# A nanobody against a Clostridium DUF2383 protein

The target was a DUF2383 domain-containing protein from Clostridium.

Target sequence: MYTIIDLIDKLISIEKNSEEGYTIVSENKELSERVRIIAKVFAKKHRRHADKYADIKRKIDLDVNIEIDFFTYDKAAKLIYEFVKLKRTNVVYSNVKDVVDTALRFQKEGLSLLLSIHGLLIKSHADIGTENYKILSDIIAEEKKHIRELEKLKNESA

Starting nanobody, numbered sequentially along the chain: QVQLQESGGGLVQAGGSLRLSCAASGNTFSINAMGWYRQAPGKEREFVASIFSNGRTNYADSVKGRFTISRDNAKNTVYLQMNSLKPEDTAVYYCAVHVRGSSILLPSTIYWGQGTQVTVSS

The predicted pose of the binder on its target:
């Protein structure tokens, strides 16, 4: 059975991979202390995001129809895969600006992905008010909040 | 790596019945779901029915109570029994199978049959 729960599990996996990546940066002694500290902060932020998505998943009412037909599901899953593939670019973290700029770029790309998935699942006004619409809206709102936090941090580091 | 062979389409009077068949061959071990989609002229391809490897079925609201999906595991074949057919059921019917990725972030794949015409005359 394909549902929005499986898509949320993919998003959680992406957040945990990001946490792991920033943890590696935070432990790299060849980088400055300032870079290592900001990476540790970002690792914690990604862990909190994974926890928020897990909480959203736990609150899903299993008695409501949240099923996605497998053609629509396959399109969404492919978009997620392409996003993951693009995030594998090699990035040099030589200073705080580079770390923040890279993080902001990835978060904006992640929001673009979520908006594309929203368009696949929410085709008409009849879809407004569904459980899938509510869940996606909550996820998108959390991603927008994270982008605002990173933009504020970027402005402070200028 | 999955090939699909559809059969059973044709012309039928309104109120009549047809049974579609779709046999899967090739690397069929990894198939997670099998099902039917349809496309009428000038319209997007729409979901009709699906059956999962665990036996769970799903139907579009427009066909509930009239169509029944089933499978023969030994033959890797899915069937669509279509009863009480209406002119609005006229479309090309496509068999489809879905193969899940080997891990959570790896890609999945959908395979399509060539389609079989179903025409319901009034």
């Amino acid at each position: 059975m394909y549902t929005i729960i499986d898509l949320i599990d993919k998003l959680i996996s992406i957040e945990k991979n990001s946490e792991e990546g920033y943890t590696i940066v935070s432990e790299n002694k060849e980088l400055s202390e300032r870079v290592r500290i900001i990476a540790k902060v970002f690792a914690k932020k990604h862990r909190r995001h994974a926890d928020k998505y897990a909480d959203i998943k736990r609150k899903i009412d299993l008695d409501v129809n949240i099923e996605i037909d497998f053609f629509t599901y396959d399109k969404a899953a492919k978009l997620i895969y392409e996003f993951v593939k693009l995030k594998r670019t090699n990035v040099v973290y030589s200073n705080v600006k580079d770390v923040v700029d890279t993080a902001l770029r990835f978060q904006k790309e992640g929001l673009s992905l979520l908006l594309s998935i929203h368009g696949l699942l929410i085709k008409s006004h009849a879809d407004i008010g569904t459980e899938n619409y509510k869940i996606l809206s909550d996820i998108i709102a959390e991603e927008k909040k994270h982008i605002r936090e990173l933009e504020k941090l970027k402005n402070e580091s200028a | 790596q999955v090939q699909l062979q559809e059969s059973g389409g044709g012309l039928v009077q309104a109120g009549g019945s047809l049974r579609l068949s779709c046999a899967a061959s090739g690397n069929t071990f990894s198939i997670n779901a099998m099902g039917w989609y349809r496309q009428a002229p000038g319209k997007e391809r729409e979901f009709v029915a699906s059956i999962f490897s665990n036996g769970r079925t799903n139907y579009a609201d427009s066909v509930k109570g009239r169509f029944t999906i089933s499978r023969d595991n030994a033959k890797n074949t899915v069937y669509l029994q279509m009863n009480s057919l209406k002119p609005e059921d006229t479309a090309v019917y496509y068999c489809a199978v879905h193969v899940r990725g080997s891990s959570i972030l790896l890609p999945s794949t959908i395979y399509w049959g060539q389609g079989t015409q179903v025409t319901v005359s009034s």

All structures and binding effects here were computed rather than measured, and they may be mistaken.

## CDR3 against the target's helices

In the I104→R + I110→T variant, predicted recognition of the target was poorer. Binder I104 had rested against target D9, K10 and S13, whereas arginine kept only the backbone hydrogen bond to K10. Threonine at 110 still met target F70 and F71 but lost D74. The pose shifted, and binder H98 lost its hydrogen bond to target D74. Both mutations removed hydrophobic surface, so either could have been responsible.

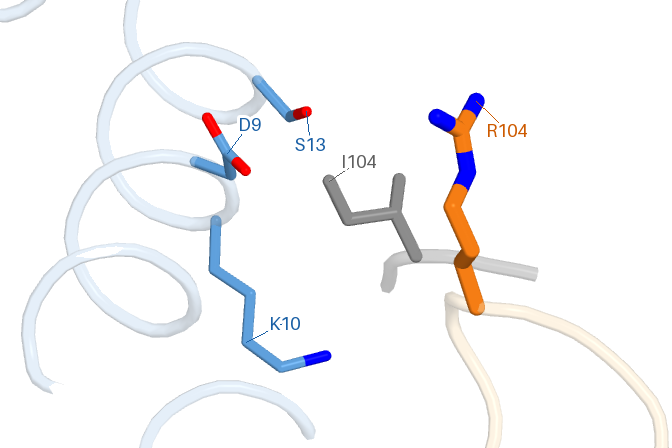
I104→R beside target D9, K10 and S13, with the old side chain gray, the new one orange and target residues blue. Each close-up shows one of several predicted models, with close polar atoms joined by dashes; the text follows the consensus of the predictions, so the two can differ.

All told, the L105→V variant was predicted to bind more weakly. Leucine had nestled among target K10, S13, I14 and V84, while valine only grazed target Y81 and R88. Neighboring binder I104 also lost its backbone hydrogen bond, suggesting that leucine's extra reach anchored this stretch of the loop.

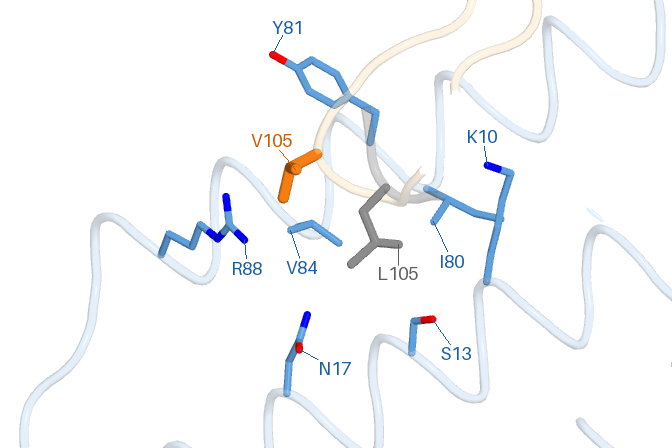
L105→V among target K10, S13, Y81, V84 and R88.

## CDR2 beside the target loop

The computed verdict on N58→S was beneficial, and this variant became the parent. Both side chains hydrogen-bonded to target E67. Serine may have made that bond with less strain, but the contacts alone did not explain the gain.

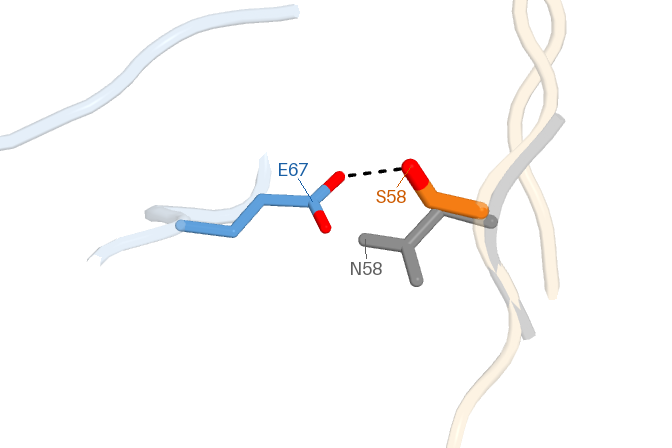
N58→S next to target E67.

## Around target F70 and D74

For H98→R + S108→G, the predicted effect on binding was strongly unfavorable, and no reliable pose emerged. In the parent, binder H98 had hydrogen-bonded to target Y2 and D74 while lying against F70 and Y73, and binder S108 had also bonded to D74. Arginine may have fitted poorly in the space of a compact ring, though this pair alone could not assign blame.

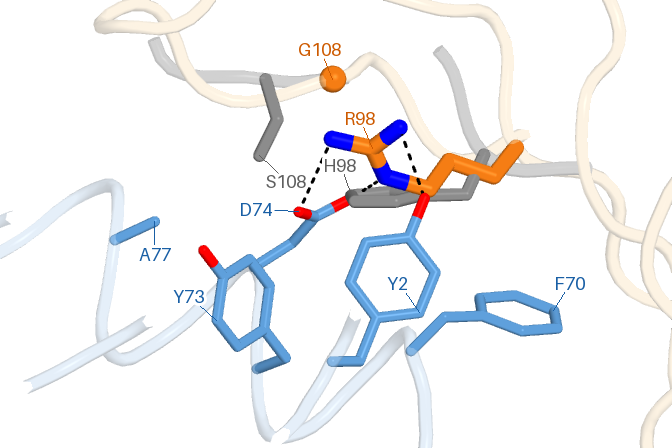
H98→R + S108→G with target Y2, F70, Y73, D74 and A77.

With S50→Y + S108→K, modelled binding deteriorated sharply, and the nanobody could not be placed with confidence. The binder's serines had sat against target F70 and D74, respectively. Both replacements were much larger, so crowding at either site was plausible.

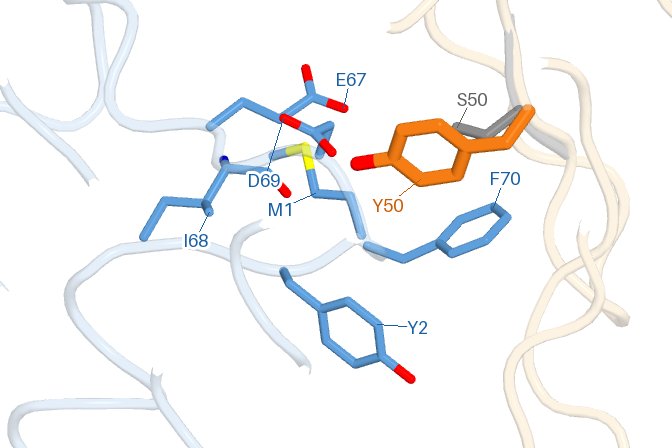
S50→Y laid onto the parent's pose, near target E67, D69 and F70.

Predicted affinity after S108→G alone improved, and the mutation joined S58 in the parent. Glycine gave up the hydrogen bond to target D74, but binder L106 now leaned on target Y81, and binder P107 on target K78. A freer backbone probably let the loop settle against the helix. This also pointed to H98→R as the damaging half of the earlier pair.

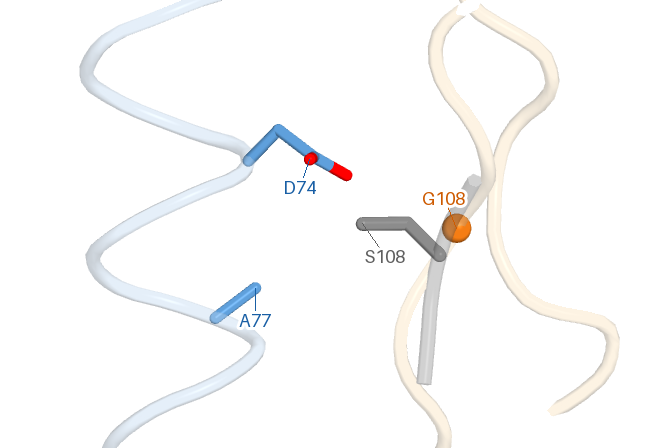
S108→G near target D74 and A77.

## CDR3 along the target's N-terminal end

In the R100→I variant, recognition was predicted to be poorer. Arginine had lain against target Y2, which isoleucine hardly reached, and contacts from binder H98 to target Y73 and binder I110 to target F71 disappeared. Charge may also have mattered, since R100 had formed a salt bridge with target D6 in the starting model, though not in this parent.

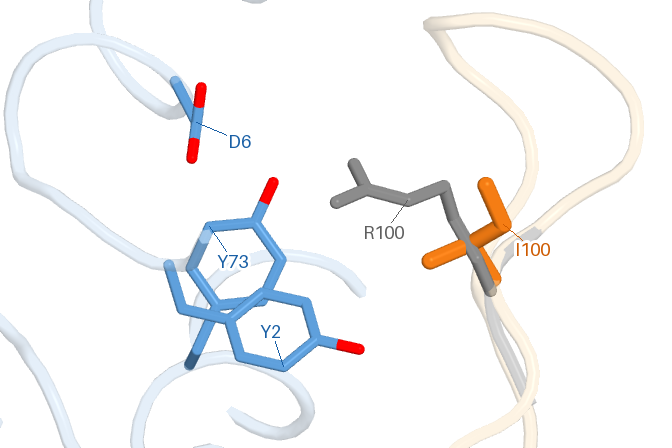
R100→I beside target Y2, D6 and Y73.

Overall, the I104→L variant was expected to bind much as the parent did, and it was not kept. Leucine lost target S13 but preserved the packing against D9 and K10 and the backbone hydrogen bond to K10. A similar aliphatic side chain apparently sufficed.

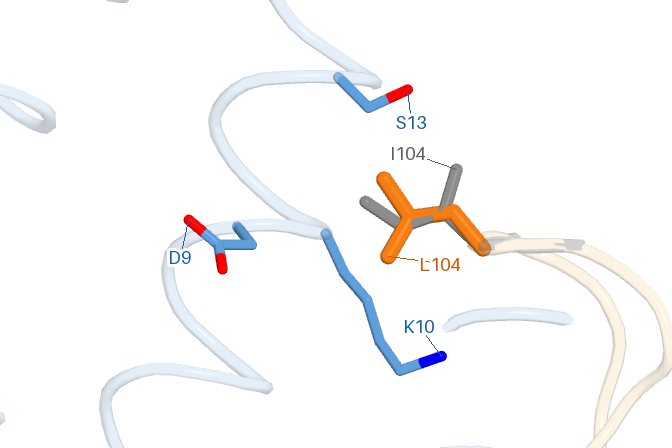
I104→L against target D9, K10 and S13.

## The F70 pocket and its rim

The computed verdict on G35→F + R56→Y was severely detrimental. Binder G35 had scarcely met target F70, whereas phenylalanine pressed against both F70 and Y2. Tyrosine at 56 largely lost arginine's contact with target M1. Meanwhile binder A33 came away from target F70, and binder Y37 from target D69. The new ring at 35 may have wedged the surfaces apart, but neither mutation was tested alone.

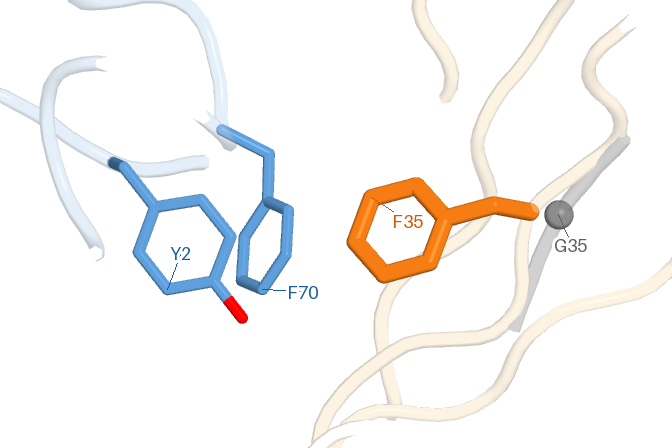
G35→F near target Y2 and F70, with the parent laid onto the new pose.

For F52→K + G108→P, the binding prediction was strongly unfavorable, with no dependable pose to inspect. Lysine removed a ring that had covered target M1 and Y2, while proline restricted the backbone where glycine had helped. Their effects could not be separated.

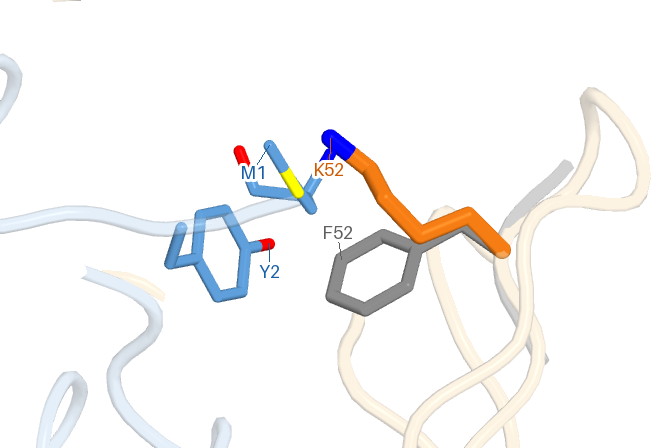
F52→K laid onto the parent's pose, beside target M1 and Y2.

With R100→K, modelled binding persisted essentially unchanged, and arginine stayed. Lysine, like isoleucine, only brushed target Y2, yet it carried no evident penalty. That suggested positive charge near target D6 mattered more than packing here.

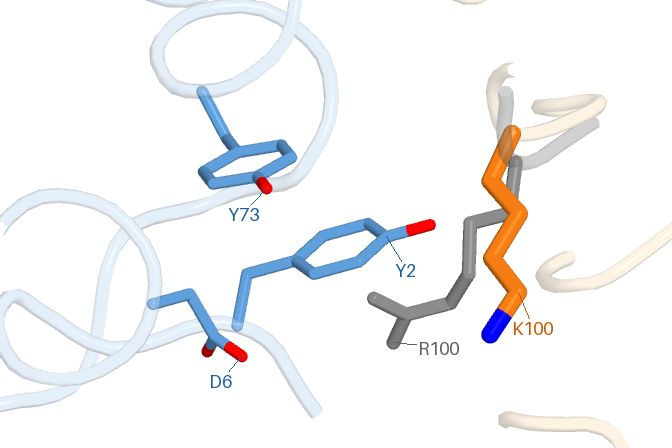
R100→K near target Y2, D6 and Y73.

Predicted affinity after A96→M was greatly reduced. Methionine contacted target F70 as alanine had, but binder Y37 lost its hydrogen bonds to target D69 and the F70 backbone, while binder F47 and S50 picked up target M1. The longer side chain seemed to push the target loop out of its seat.

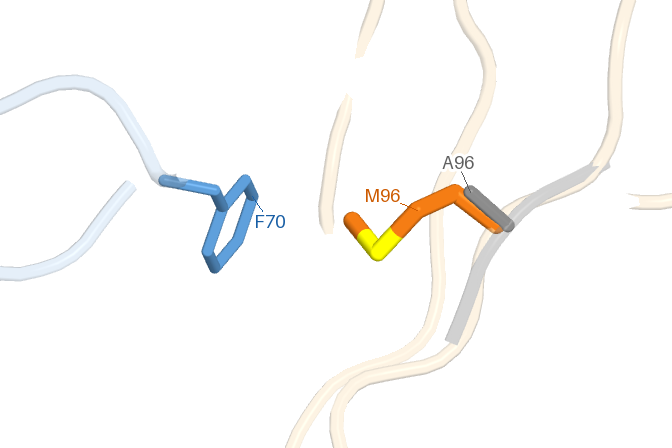
A96→M at target F70, with the parent laid onto the new pose.

In the R56→Y + G108→R variant, computed recognition was far poorer, and the pose was uncertain. Binder R56 had rested on target M1, and binder G108 had skimmed target D74 and K78. A long cation at 108 might have crowded the helix or repelled K78, but tyrosine at 56 remained a suspect too.

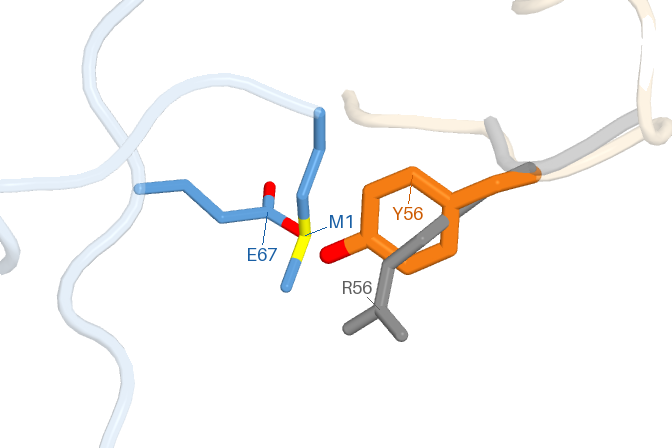
R56→Y laid onto the parent's pose, near target M1 and E67.

On balance, the S50→H variant was predicted to bind more weakly. Histidine kept serine's contact with target F70 and added a hydrogen bond to target E67, so the contacts did not account for the loss. Fitting a larger polar group there may have cost more than the bond returned.

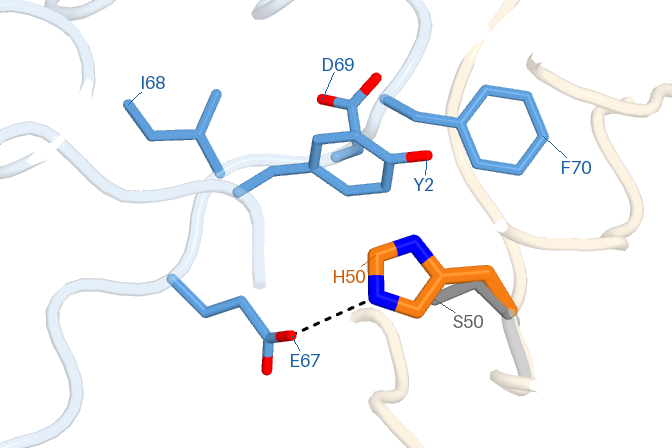
S50→H among target Y2, E67, I68, D69 and F70.

The computed verdict on F52→E was inconsequential, and the parent stood. Glutamate still lay against target Y2 and traded packing on M1 for a hydrogen bond to its backbone. Binder R100 also engaged that backbone and target D6, perhaps compensating for the missing ring.

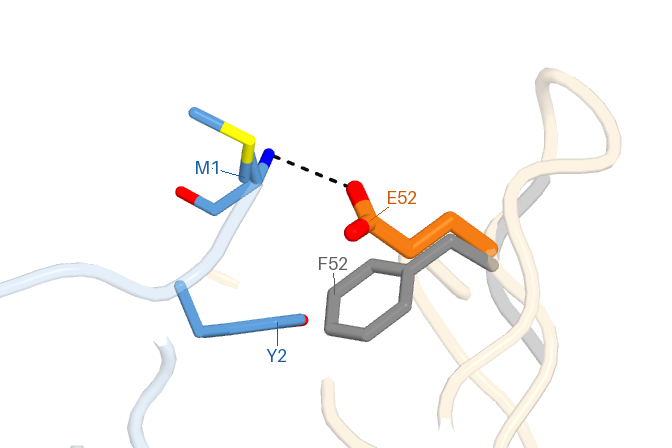
F52→E beside target M1 and Y2.

For F52→Y + T109→D, the predicted effect on binding was favorable, and both mutations entered the parent. Tyrosine covered target M1 and Y2 as phenylalanine had, and aspartate, like threonine, hardly touched target D74. Attraction between binder D109 and target K78 was conceivable, but the contacts neither explained the gain nor credited one mutation.

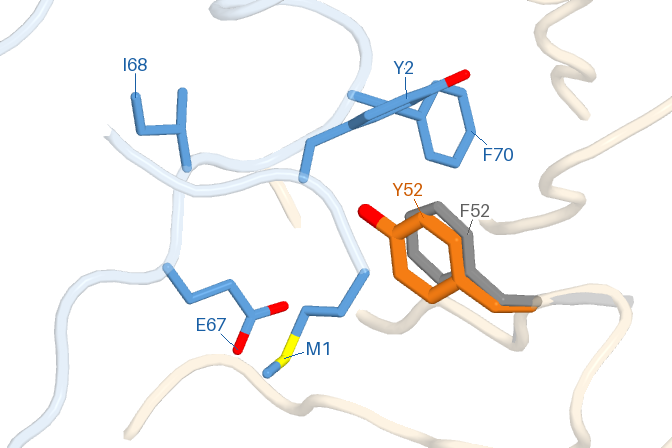
F52→Y with target M1, Y2, E67, I68 and F70.

With R56→L + A96→V, modelled binding deteriorated. Leucine made fuller contact with target M1 than arginine had, valine reached target F71 as well as F70, and binder D109 gained a salt bridge to target K78. Yet binder Y37 lost the same hydrogen bonds as with methionine at 96. Bulk at 96 was therefore the likelier cause, although leucine could not be cleared.

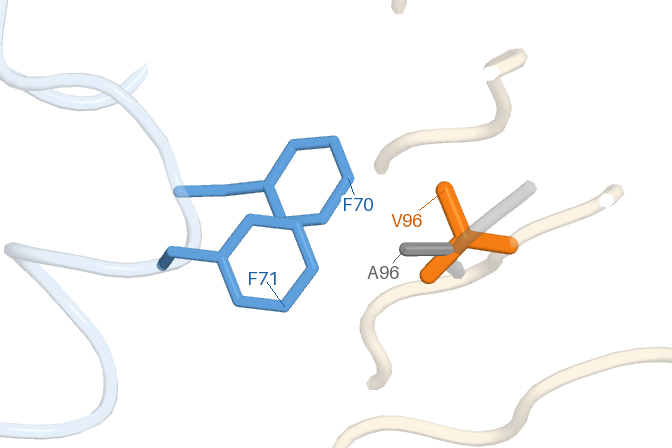
A96→V against target F70 and F71.

## The whole interface

The best design carried N58→S + S108→G + F52→Y + T109→D. It was predicted to bind far better than the starting nanobody, with a confidently modelled interface.

Final sequence: QVQLQESGGGLVQAGGSLRLSCAASGNTFSINAMGWYRQAPGKEREFVASIYSNGRTSYADSVKGRFTISRDNAKNTVYLQMNSLKPEDTAVYYCAVHVRGSSILLPGDIYWGQGTQVTVSS

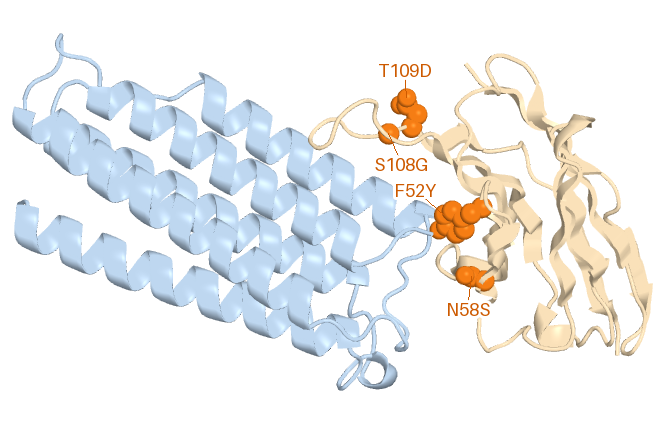
The final complex, with the target pale blue, the binder pale orange and the side chains changed from the start as orange spheres.

The predictions favored a binder that left room for target F70, with small residues at 50 and 96, and probably at 35. Around that pocket, binder Y37 hydrogen-bonded to target D69 and the adjoining backbone, binder I110 and W112 covered target F71, and a histidine at binder 98 linked target Y2 and D74.

Along the helices, the models preferred an aliphatic residue at binder 104, leucine over valine at 105, glycine at 108, and arginine or lysine at 100. At the rim they favored serine at 58 and the combination of tyrosine at 52 with aspartate at 109, although 52 also tolerated glutamate.

They argued against shortening binder 105, removing the charge at 100 or putting arginine at 98, and less certainly against long or rigid residues at 108 and tyrosine at 56. Above all, they disfavored extra bulk around target F70, even when it brought new contacts.